Reading a minibinder's interface with an HPt domain

The starting design is a 70-residue minibinder that lays its second and third helices against a helical face of the target, an HPt domain-containing protein from Flavobacteriaceae.

Target sequence: MDLSFLEKFTGGDPLKMKKYIALYLDTATVLFNSIGEGIAAEDWEKVCANVHSLKPQITYMGLTNLSELLLKIEEKSKVQDTYSINEIFEQALVVHRQSKQVLEGYLET

Starting design: SEKARRKKEFEERFAKMSLQDLFDYFDELYDEVRATGSPALFFELIVLANSAYEKFMRDEEEEEEGEENQ

A model of the two together, with the target as the first chain:
């Protein structure tokens, strides 16, 4: 996880950084739940739309591993590869939970 | 879908605002979302943050291109 872009984007203001981090955490919870629902329903348009909505935030949070996993989900959704999507999504949830724990620690400083 | 239509409407409005105006509005809207818990305002705030990021990246590209031309 690399917060250097967020520092540049916010001008290094810790209060602004915390607002963007808090927004990301709330957004990620909502969008990961929605992606999971889309995968379960095989609603690939919904999956792609939610991945696309989350991509800018994971980029400015410096979450490279999560970004790579979400790109793969988007690619597999376009070809409707359900089995691969389920495997990749489980990996993304693990990475998300790990990054969430670190970011929540930041909000408490 | 209705969400996609609303997202596009917000994006078009935010594209007309300066980066500083987007930052100022973000601070105001963030506080309102925290105070109210409004799902509609939360959605707008997500689109606003993404628009500010996109504009910041675009402004950096234009700045680099301008320096190249000098």
């Amino acid at each position: 996880m690399d917060l250097s872009f967020l520092e540049k984007f916010t001008g290094g203001d810790p209060l602004k950084m915390k607002k963007y981090i808090a927004l990301y955490l709330d957004t990620a919870t909502v969008l990961f739940n929605s992606i999971g629902e889309g995968i379960a329903a095989e609603d690939w348009e919904k999956v792609c739309a939610n991945v696309h909505s989350l991509k800018p935030q994971i980029t400015y949070m410096g979450l490279t591993n999560l970004s790579e996993l979400l790109l793969k989900i988007e690619e597999k959704s376009k070809v409707q590869d359900t089995y691969s999507i389920n495997e990749i999504f489980e990996q993304a949830l693990v990475v998300h939970r790990q990054s969430k724990q670190v970011l929540e620690g930041y909000l408490e400083t | 879908s209705e969400k996609a239509r609303r997202k596009k409407e917000f994006e078009e409005r935010f594209a007309k605002m300066s980066l500083q105006d987007l930052f100022d509005y973000f601070d105001e809207l963030y506080d309102e979302v925290r105070a109210t818990g409004s799902p509609a305002l939360f959605f707008e705030l997500i689109v606003l943050a993404n628009s500010a990021y996109e504009k910041f990246m675009r402004d950096e590209e234009e700045e680099e291109e301008g320096e190249e031309n000098q």

The binder's aromatic and aliphatic side chains cover target F5, F9, Y20, L23 and Y60, while its acidic residues pair with target K8 and K19. Nothing here has been tested at the bench: all structures and outcomes are computed. Each variant is made from the best design so far and compared with it, and its changes carry forward only if it does better.

Binder N50, in helix 3, hydrogen-bonds to the backbone of target S53 and rests on P56. Does N50→D improve complementarity with the target?

Result: No, predicted binding is far worse, and the model finds no reliable pose. Aspartate cannot donate a hydrogen bond as asparagine does, and its charge may be unwelcome near the target's backbone.

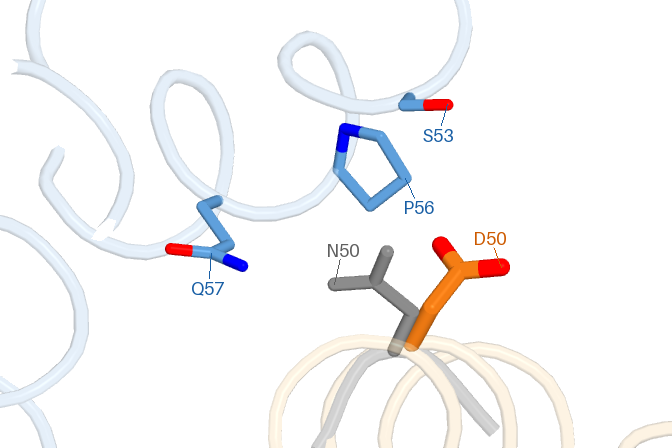
N50→D overlaid on the earlier pose near target S53, P56 and Q57, with the old side chain gray, the new one orange and target residues blue. In every panel, a dashed line is a polar contact in that particular model; only those that persist from model to model count as bonds in the text.

Binder E60, in helix 3, forms a salt bridge with target K8. What does E60→A do to complex formation?

Result: It is predicted to be strongly disfavoured, with no dependable placement. Alanine cannot pair with lysine, and the starting design may rely on that attraction, though other backgrounds need not.

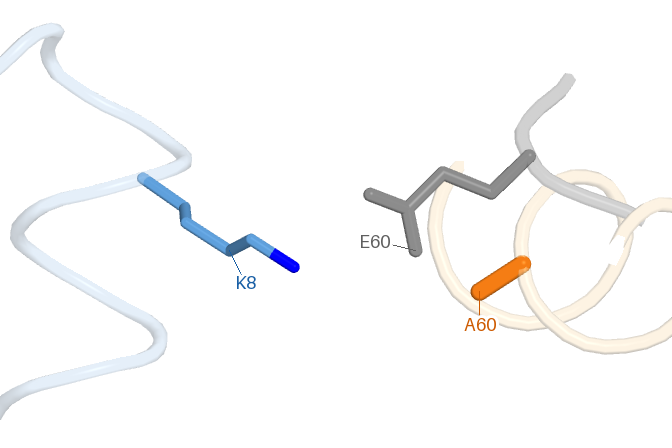
E60→A beside target K8.

Binder E54, in helix 3, only grazes target P56. Is the E54→R variant better, worse or the same?

Result: About the same, by prediction. Arginine also just brushes the proline, so the charge reversal probably lies too far out to matter.

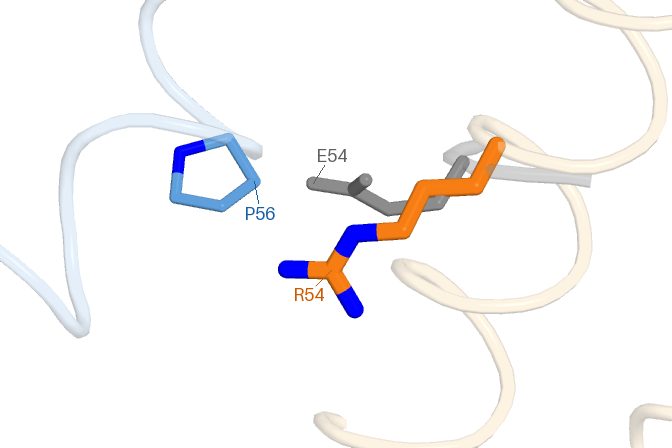
E54→R beside target P56.

Binder F26, in helix 2, lies against target K19, Y20 and L23, and binder N50 meets target S53 and P56. How do F26→N and N50→M together alter the interaction?

Result: The predicted interaction is greatly diminished, and no convincing complex emerges. Losing a large nonpolar ring or a polar amide could each be costly, but the effects cannot be separated.

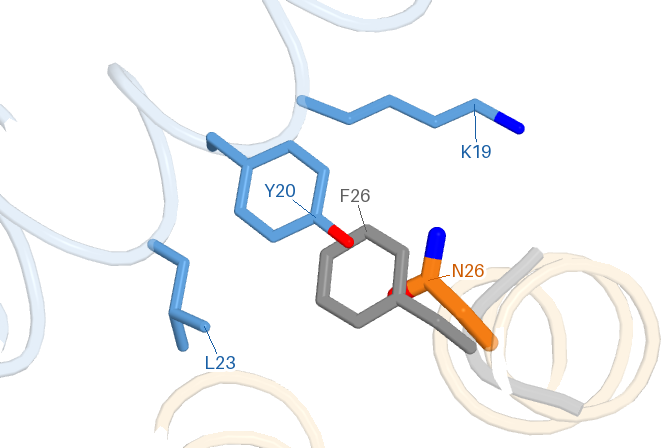
F26→N overlaid on the earlier pose, with target K19, Y20 and L23.

Binder L45, in helix 3, touches target L23. Does L45→F improve the fit?

Result: No, modelled binding worsens sharply and the pose becomes uncertain. The rigid ring may be too bulky for a space that suits leucine.

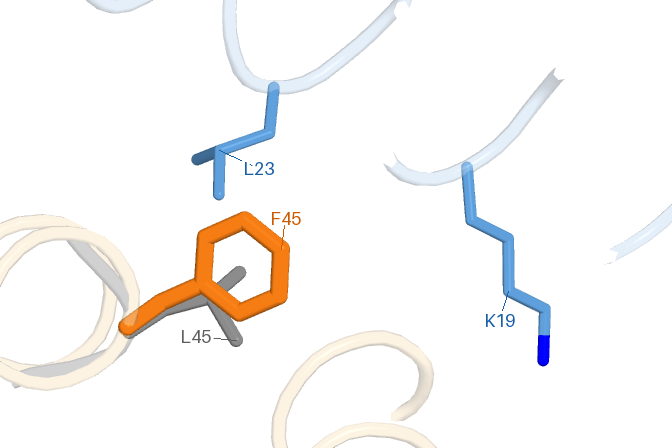
L45→F overlaid on the earlier pose, with target K19 and L23.

Binder Y30, in helix 2, rests on target K19 and A22. What outcome would you expect from Y30→F?

Result: Complex formation is predicted to be strongly disfavoured, without a trustworthy pose. Only a hydroxyl is removed, and the original contacts do not explain so large an effect.

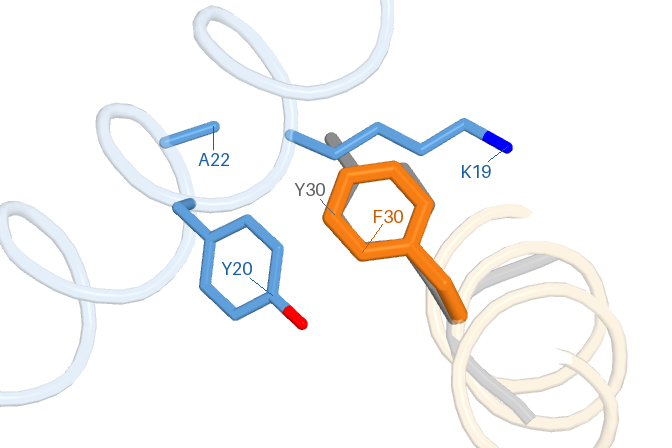
Y30→F overlaid on the earlier pose, with target K19, Y20 and A22.

Binder F42, in helix 3, covers target L23 and D26. How does the F42→M variant compare?

Result: It is predicted to bind about the same. Methionine settles on target T27 instead, suggesting that one greasy contact can replace another here.

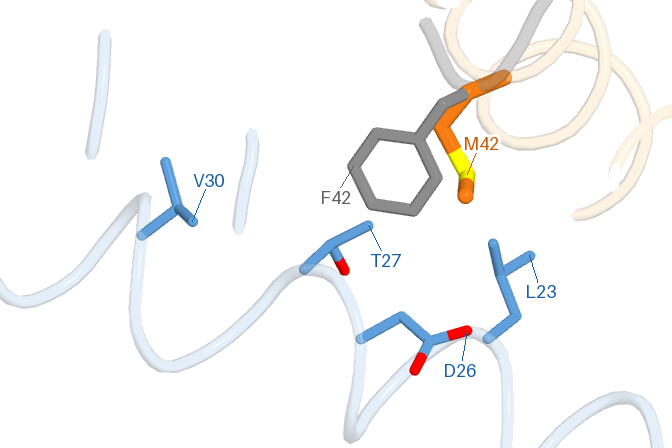
F42→M among target L23, D26, T27 and V30.

Binder I46 sits on target T27, one turn along from binder F42 and its contacts with target L23 and D26. How does combining F42→M with I46→Q alter the interaction?

Result: The modelled interaction is essentially unaltered. Binder M42 meets target T27, and binder Q46 hydrogen-bonds to target Q57 and the S53 backbone. Binder N50 loses its own bond to that backbone and binder Y53 leaves target F5 and P56, so gains and losses may cancel.

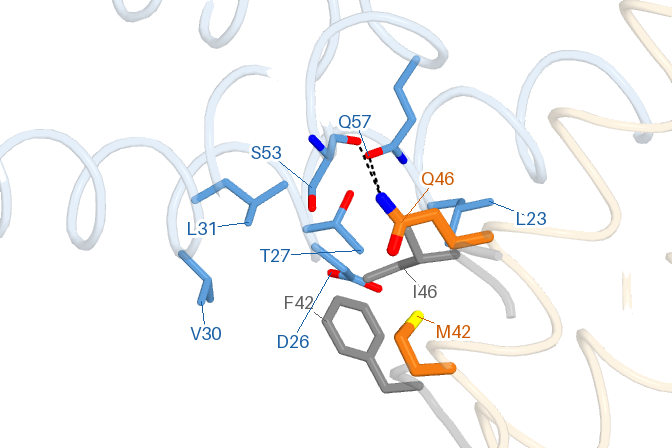
F42→M and I46→Q with target residues including L23, T27, S53 and Q57.

Binder F26 contacts target K19, Y20 and L23, while binder F56, in helix 3, contacts target F5, K8 and F9. Do F26→W and F56→W improve complementarity?

Result: No, computed binding is much worse, with no credible pose. Tryptophan may crowd either site or both.

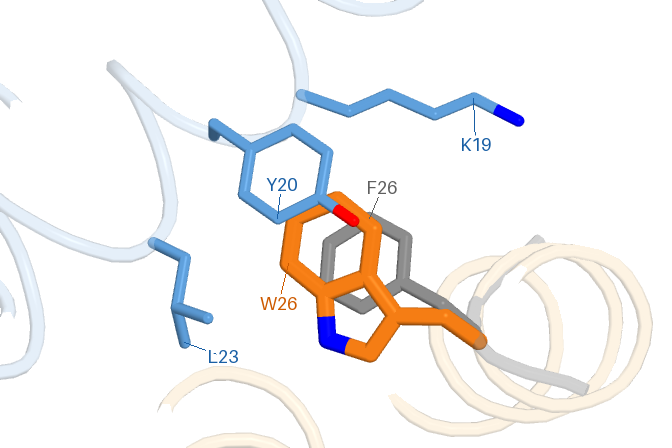
F26→W overlaid on the earlier pose, with target K19, Y20 and L23.

Binder D27, in helix 2, pairs with target K19, and binder A52, in helix 3, lies against target F9. What do D27→Q and A52→N together do to complex formation?

Result: It is predicted to be heavily disfavoured, and the binder cannot be placed reliably. One change removes a charge and the other puts a larger, polar group against a ring; either could be responsible.

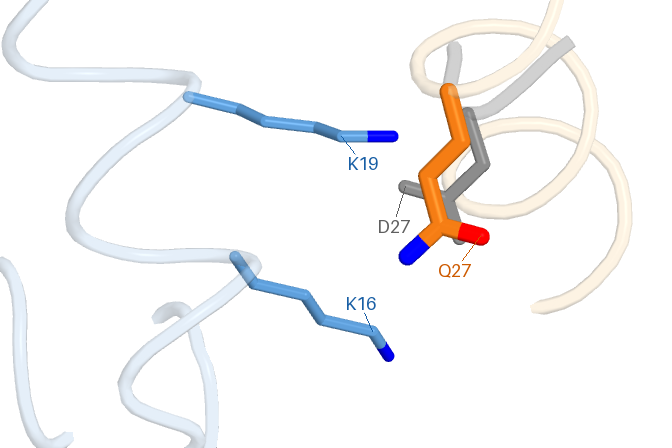
D27→Q near target K16 and K19.

Binder F23, in helix 2, leans on target F9. Is the F23→Q variant better, worse or the same?

Result: Better, by prediction, and it becomes the best design so far. Glutamine hydrogen-bonds to target Y20 and the F9 backbone, lies against target K16 and Y20, and makes a backbone hydrogen bond with K16. A polar side chain seems to suit this spot, even though binder N50 loses its bond to target S53 and binder Y53 leaves target P56.

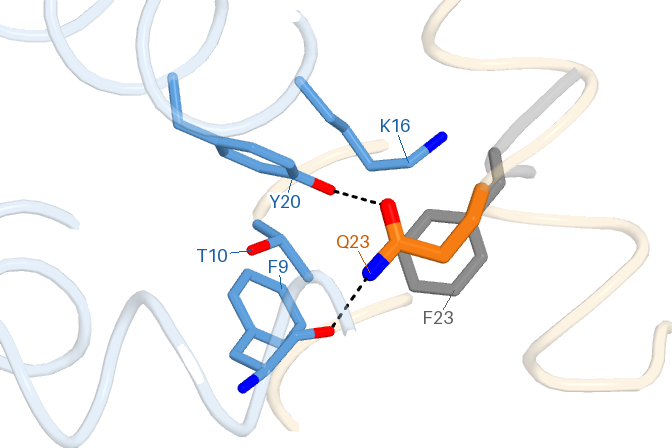
F23→Q among target F9, T10, K16 and Y20.

Binder Q23 now links target F9, K16 and Y20. How does Q23→D alter the interaction?

Result: The predicted interaction is about unchanged, so glutamine stays. Aspartate keeps the backbone hydrogen bond with target K16 and adds a salt bridge to it. That may offset its lost bonds to target F9 and Y20, along with lost packing on target T27 and F5 elsewhere.

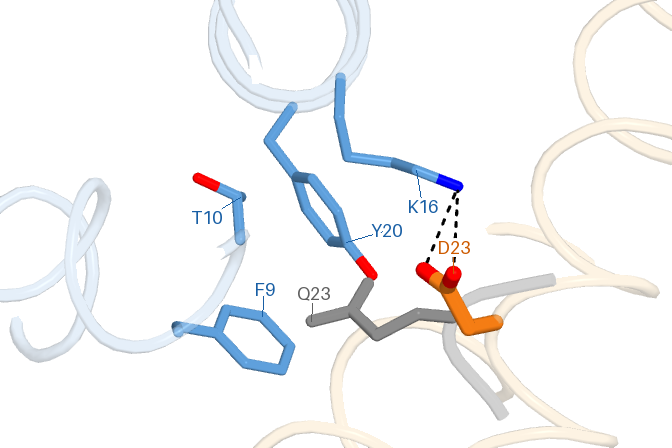
Q23→D among target F9, T10, K16 and Y20.

Binder Y53, in helix 3, touches target F5, F9, T59 and Y60. Does Y53→F improve the fit?

Result: No, predicted binding is about unchanged. Phenylalanine still reaches target F9 and Y60, so the ring probably matters more than the hydroxyl.

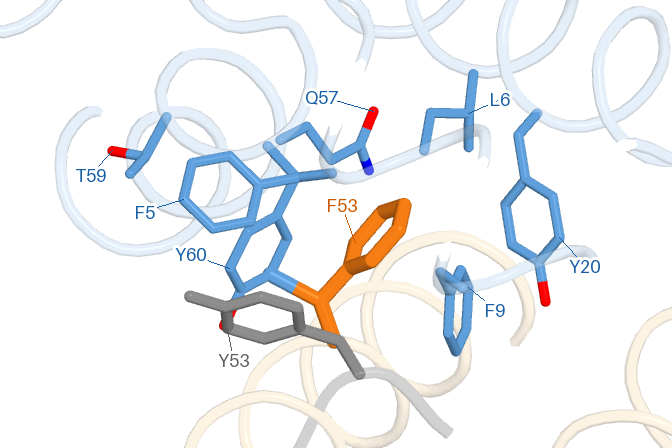
Y53→F with target residues including F5, F9, T59 and Y60.

Binder F42 at this stage spans target L23, D26 and T27. What would you predict for F42→Y?

Result: Complex formation is predicted to be largely unaffected. Tyrosine keeps target L23 and T27 but leaves D26, another sign of a tolerant position.

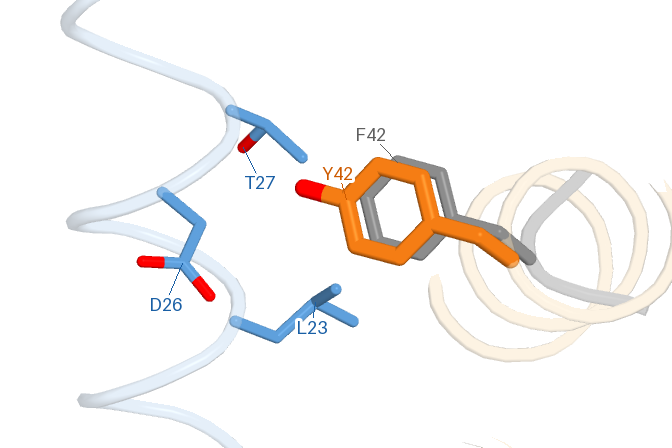
F42→Y near target L23, D26 and T27.

Binder Y30 still rests on target K19 and A22. With Q23 in place, is the Y30→F variant better, worse or the same?

Result: Worse, according to the model. The pose shifts, and the ring lies on target K19, Y20 and L23. Binder D27 gains a hydrogen bond to target Y20, but binder Q23 loses its bond to the target F9 backbone and binder F26 leaves target K19. The hydroxyl may help hold the ring in place, perhaps by favouring a solvent-facing position.

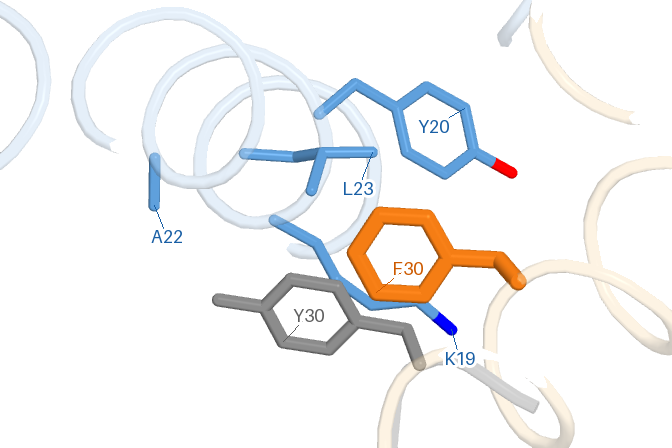
Y30→F among target K19, Y20, A22 and L23.

Binder M57, in helix 3, touches target F5, and binder E60 pairs with target K8. How do M57→A and E60→A together alter the interaction?

Result: The predicted interaction is enhanced, and both changes are kept. Binder A57 still meets target F5, while A60 has no lasting contact. Binder N50 gains a hydrogen bond to target Q57, binder Y53 reaches target Y20, and binder Q23 trades its contacts with target Y20 for packing on F9. Binder D27 loses a salt bridge to target K16. Smaller side chains may let helix 3 settle differently, but neither change can be credited alone. E60→A was very costly in the starting design, so its effect appears to depend on context.

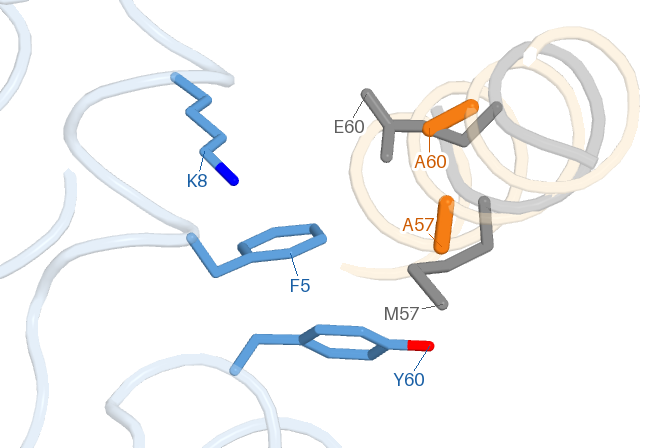
M57→A and E60→A near target F5, K8 and Y60.

This variant, carrying F23→Q, M57→A and E60→A, is the best overall. It is predicted to bind far better than the start, and its interface is modelled with confidence.

Final design: SEKARRKKEFEERFAKMSLQDLQDYFDELYDEVRATGSPALFFELIVLANSAYEKFARDAEEEEEGEENQ

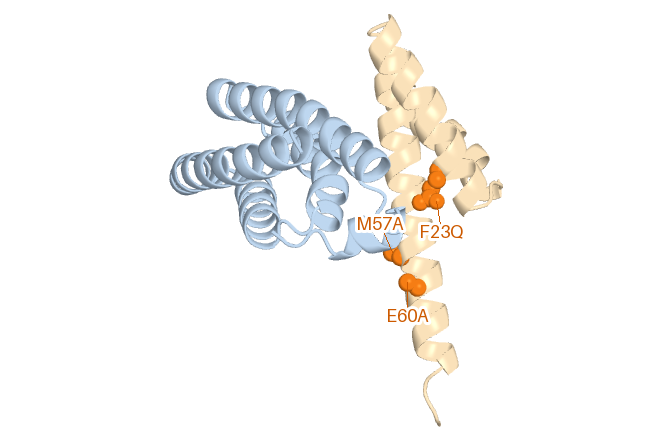
The final complex, with the target pale blue, the binder pale orange and the changed side chains as orange spheres.

The predictions favour a closely fitted, largely aromatic surface. Binder F26 and L45 cover the patch around target L23, and binder Y53 and F56 cover target F5 and F9, with small alanines at binder 49, 52 and 57. Binder Y30 is preferred with its hydroxyl, and binder D27 and D31 supply acidic partners for target K19. Binder 23 does best as a polar residue, glutamine or aspartate, near target K16. Binder N50 offers a neutral amide to target Q57.

There is room to vary binder 42 among phenylalanine, methionine and tyrosine, and binder 53 between tyrosine and phenylalanine. The salt bridge to target K8 is dispensable once Q23 and A57 are present. The predictions argue against aspartate at binder 50 and phenylalanine at binder 30 or 45. On the weaker evidence of paired changes, they also discourage tryptophan at binder 26 and 56, asparagine at 26 or 52, methionine at 50 and removal of the charge at 27.